Editing a nanobody against a B12-binding domain

The target was a B12-binding domain-containing protein from the Terrabacteria group, possibly a single domain of it. The nanobody's site lay where several helices end in loops, one of them distinctly acidic.

Target sequence: MAQQRKKIKVLLAQFPLETHSRGMFTVAGQLRDAGMEVVLIGNELPERVIETAIQEDVDVIGISTYCGGELALGSDLLKAAEEKGIKDSTVFLMGGIFPPKDIPKLKEMGFSNTFLSATREEIVSCIEKAVAEKRGAS

Starting nanobody: QVQLQESGGGLVQPGGSLRLSCAASGDVGSILRMGWYRQSPGKQRELVATISSNGIVYHVYSVKGRFTISRENAKNAWYLQMNSLKPEDTGVYYCHARGPGLPSSWGQGTQVTVSS

All structures and binding outcomes here were computed, not measured. Residues are numbered sequentially along each chain, rather than by an antibody scheme.

In the starting model, the binder's R33, H96, R98 and S104 converged on target D57 in the acidic loop. Framework residues Y37, R45 and L47 met the target helix bearing I54 and Q55, CDR2 lay against target K84 and G85, and CDR3 reached target K134 and R135.

Round 1 tried I56W in CDR2, where the isoleucine rested against target K84 and G85. The prediction came out behind the starting design. No reliable pose emerged, so I can only suspect that the indole was too large for this helix end.

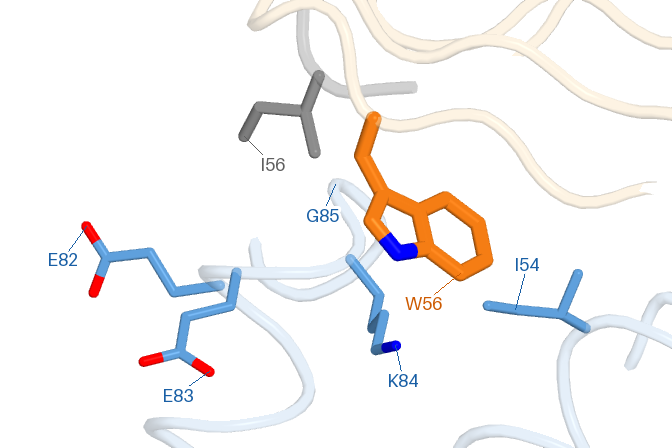
I56W beside target I54, E83, K84 and G85, with the old side chain gray, the new one orange and target residues blue. Here and below, any dashes link polar atoms that lie close in one sampled model; some don't hold up in repeat predictions, and the text doesn't count them.

Round 2 made T50I, at a CDR2 threonine that grazed target I54. This appeared to compromise predicted binding, and the starting sequence remained the working design. The complex could not be modelled with confidence, leaving no contacts to explain the loss.

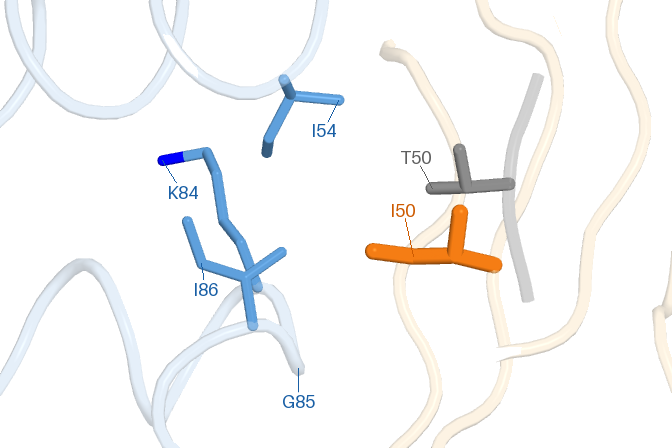
T50I with target I54, K84, G85 and I86.

Round 3 introduced P100F in CDR3, where the proline shared a backbone hydrogen bond with target R135. The edit pushed predicted binding upward and was kept. The phenylalanine only brushed target K134 and R135, but the binder's G101 backbone gained a hydrogen bond to R135. Removing proline may have let the loop settle better.

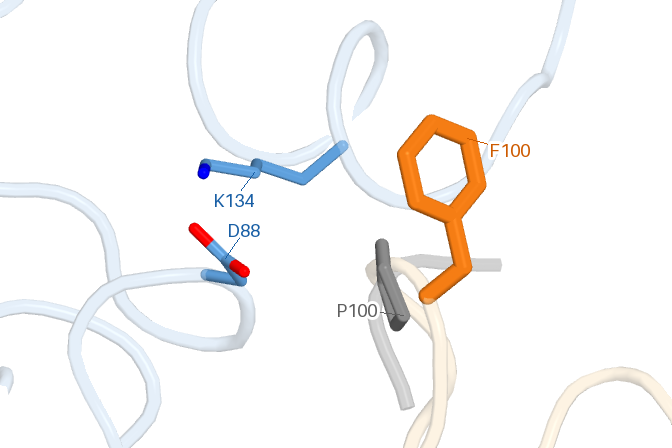
P100F with target D88 and K134.

Round 4 replaced that lightly touching phenylalanine through F100Q. With glutamine in place, the binder was predicted to bind about as well, and F100 stayed. Glutamine brushed the same target residues, although the binder's G101 hydrogen bond disappeared. The earlier gain therefore probably owed more to losing proline than to the ring or that bond.

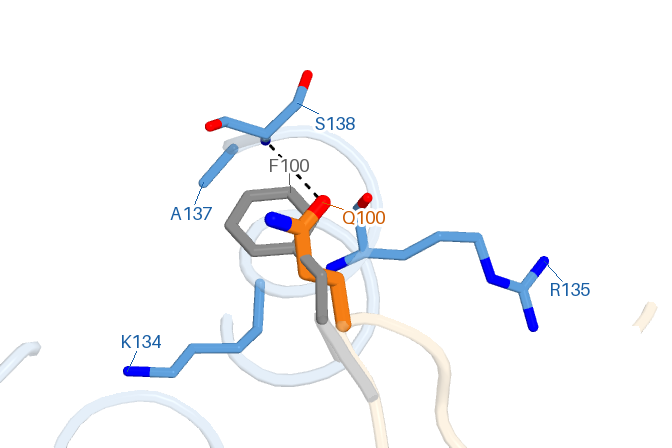
F100Q with target K134, R135, A137 and S138.

Round 5 made P103A, removing a CDR3 proline that lay against target K6. Predicted affinity increased, and the edit was carried forward. Alanine had no persistent target contact and the binder's G101 lost its hydrogen bond, but neighbouring L102 now packed against target V131 and K134. I read the benefit as indirect, with a less constrained loop seating its leucine.

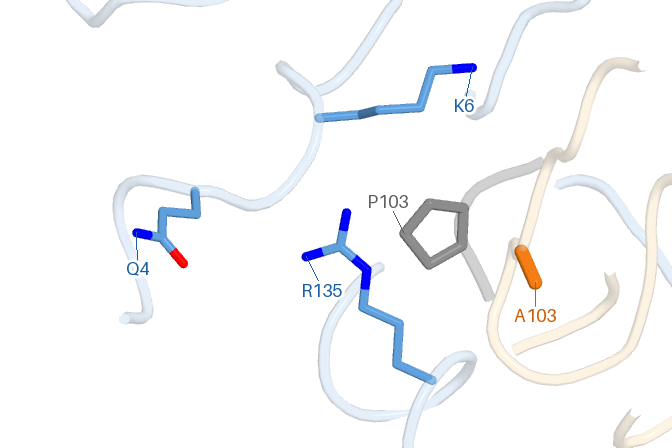
P103A with target Q4, K6 and R135.

Round 6 tested S104K, at a CDR3 serine hydrogen-bonded to target D57. It was a computed improvement and joined the working design. Lysine formed a salt bridge with D57, plausibly suiting the acidic loop better than a neutral hydroxyl. The binder's R33 also gained a hydrogen bond to target S89, and its Y58 settled against target I54.

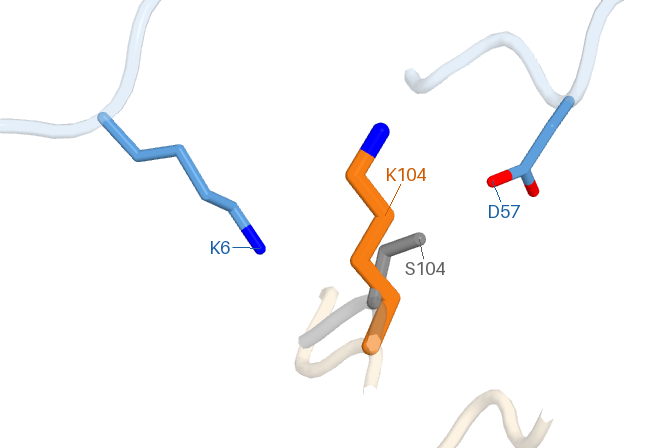
S104K with target K6 and D57.

Round 7 tried R98S in CDR3. The arginine formed salt bridges with target D57 and D59 and hydrogen bonds to the backbone of D57 and V58. The variant fell behind the working design in predicted binding. Serine managed just a hydrogen bond to D57, and the pose shifted, taking the binder's L32 off target D88 and its L102 off target V91 and V131. New contacts from binder R33 and F100 apparently could not replace arginine's reach and charge.

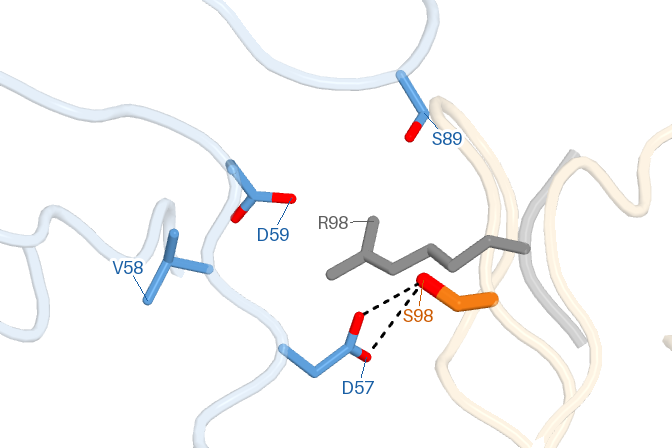
R98S with target D57, V58, D59 and S89.

Round 8 made S52N in CDR2, where serine sat against target G85. The edit appeared neutral in the prediction and was not adopted. Asparagine kept that contact and added a hydrogen bond to the G85 backbone, which perhaps only repaid the cost of taking those polar groups out of water.

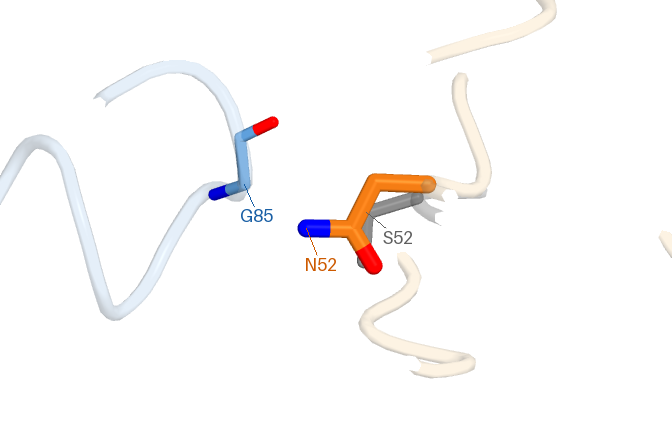
S52N with target G85.

Round 9 tested L32T in CDR1, where leucine packed against target D88 and S89. This moved predicted binding downward, so leucine stayed. Threonine scarcely reached S89, and the binder lost contacts from R33, I56 and Y58 to target S89, G85 and I54, respectively. The longer, nonpolar side chain probably helped steady this side of the interface.

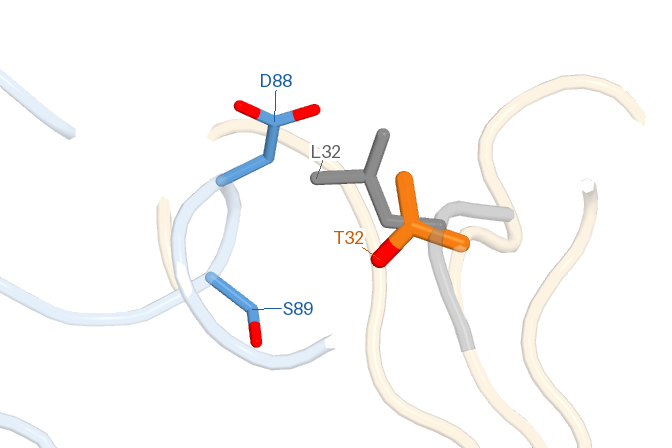
L32T with target D88 and S89.

Round 10 made L102I, at the CDR3 leucine nestled among target V91, V131, K134 and R135. With isoleucine, the binder was expected to bind worse, and the edit was dropped. The side chain kept V131 but traded the others for target K6, I8 and D59, while binder K104 gained a hydrogen bond to the target's D57 backbone. Branching nearer the main chain seemingly fitted this patch less well.

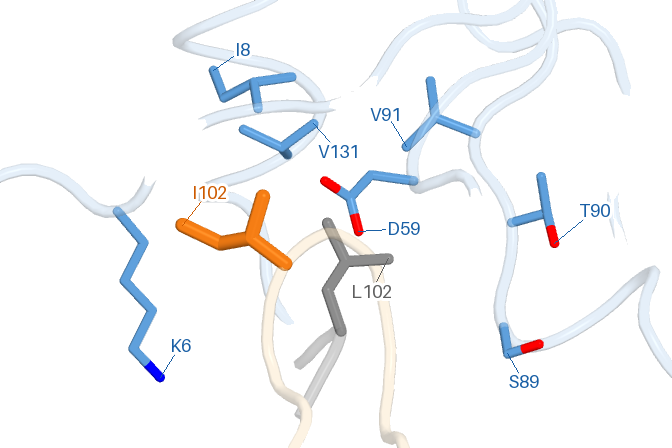
L102I with target K6, I8, D59, V91 and V131.

Round 11 introduced H96Y in CDR3, where histidine both packed against target D57 and hydrogen-bonded to it. Computed affinity decreased sharply, and histidine was retained. There was no trustworthy pose to inspect, though a longer tyrosine could plausibly have crowded the side chains gathered around D57.

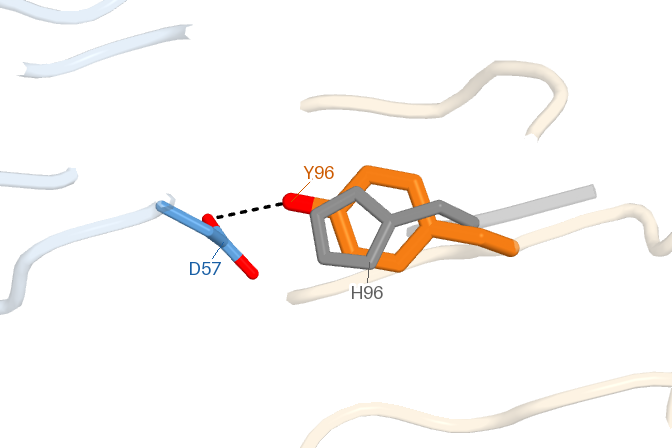
H96Y with target D57.

Round 12 tried R33L in CDR1. By then, the arginine lay against target I86 and hydrogen-bonded to S89. The prediction amounted to a neutral change, and arginine stayed. Leucine only skimmed target K84, G85 and I86. The binder's I56 moved onto target E83 and its Y58 left target I54, but its R98 gained hydrogen bonds to target S89, possibly compensating.

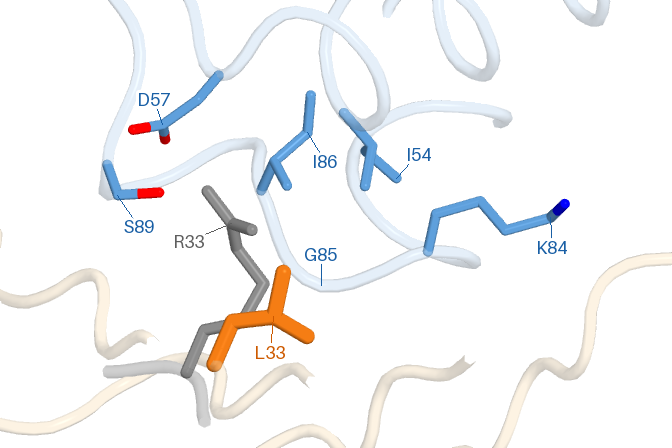
R33L with target K84, G85, I86 and S89.

Round 13 made R98N, again replacing the arginine that bridged target D57 and D59. It came out far behind the working design in the prediction and was discarded. Asparagine offered only a hydrogen bond to D57. Binder R33 and K104 gained contacts with that aspartate, but L102 lost target V91 and K134. As with serine, a short neutral side chain seemed unable to span the acidic loop.

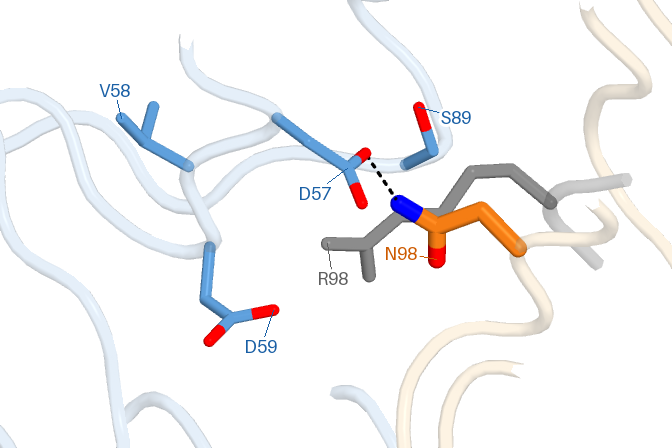
R98N with target D57, V58, D59 and S89.

Round 14 tested R33K, at the arginine touching target I86 and S89. It appeared to compromise modelled binding severely and was not kept. Lysine still met I86 but lacked the S89 hydrogen bond, and binder Y58 lost target I54. Charge could hardly explain this, since leucine had been tolerated. Perhaps it mattered that nothing took over the bond to S89, but the contacts did not account for so large a loss.

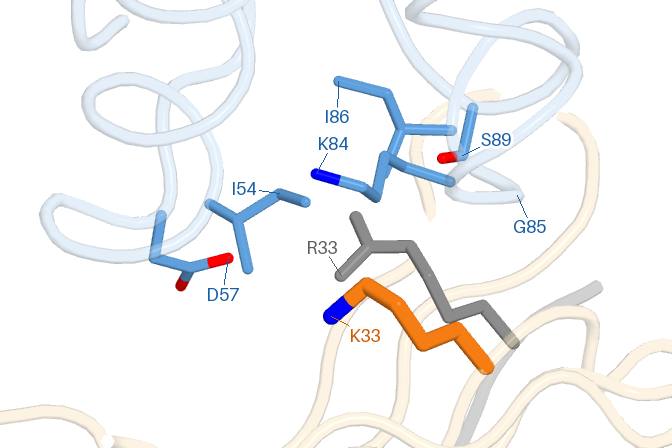
R33K with target I54, D57, I86 and S89.

Round 15 made L102F, replacing the leucine held by target V91, V131, K134 and R135. It drove predicted binding steeply downward and was rejected. The ring kept the first three, lost R135 and reached target D59 and T90. Both replacements here had left R135 and brought a nonpolar group against acidic D59, suggesting that fit counted for more than hydrophobic bulk.

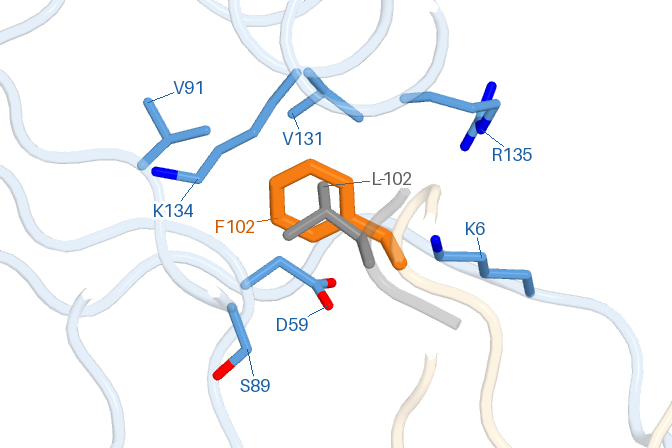
L102F with target D59, V91, V131, K134 and R135.

The best design overall carried P100F, P103A and S104K. It was predicted to bind far better than the start, with moderate confidence in the modelled interface.

Final nanobody: QVQLQESGGGLVQPGGSLRLSCAASGDVGSILRMGWYRQSPGKQRELVATISSNGIVYHVYSVKGRFTISRENAKNAWYLQMNSLKPEDTGVYYCHARGFGLAKSWGQGTQVTVSS

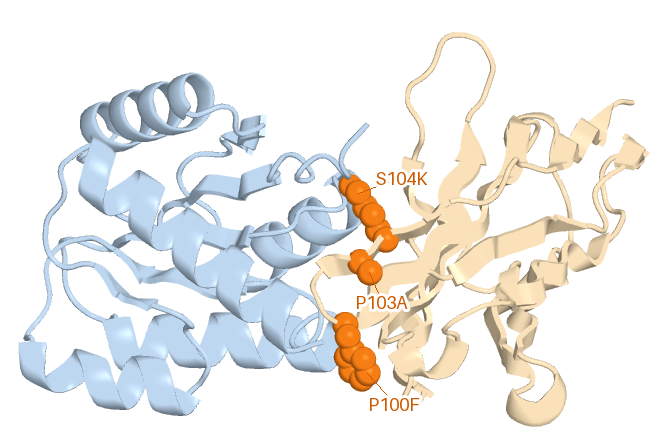
The whole final complex, with the target pale blue, the binder pale orange and the side chains from P100F, P103A and S104K as orange spheres.

Taken together, the predictions favored a binder that surrounded the target's acidic loop with histidine at 96, arginine at 98 reaching both D57 and D59, and lysine at 104. They favored leucine at binder position 102 against target V91, V131, K134 and R135, in a CDR3 without proline at 100 or 103. Leucine at 32 covered target D88 and S89, and isoleucine at 56 covered target K84 and G85, while position 33 accepted arginine or leucine but fared badly with lysine. The framework contacts with target I54 and Q55 persisted but were never tested.

The predictions argued against short neutral residues at binder position 98, threonine at 32, isoleucine or phenylalanine at 102, and the larger side chains tried at 50, 56 and 96. On this surface, an extra hydrogen bond did not guarantee a predicted gain, and a conservative substitution was not necessarily a safe one.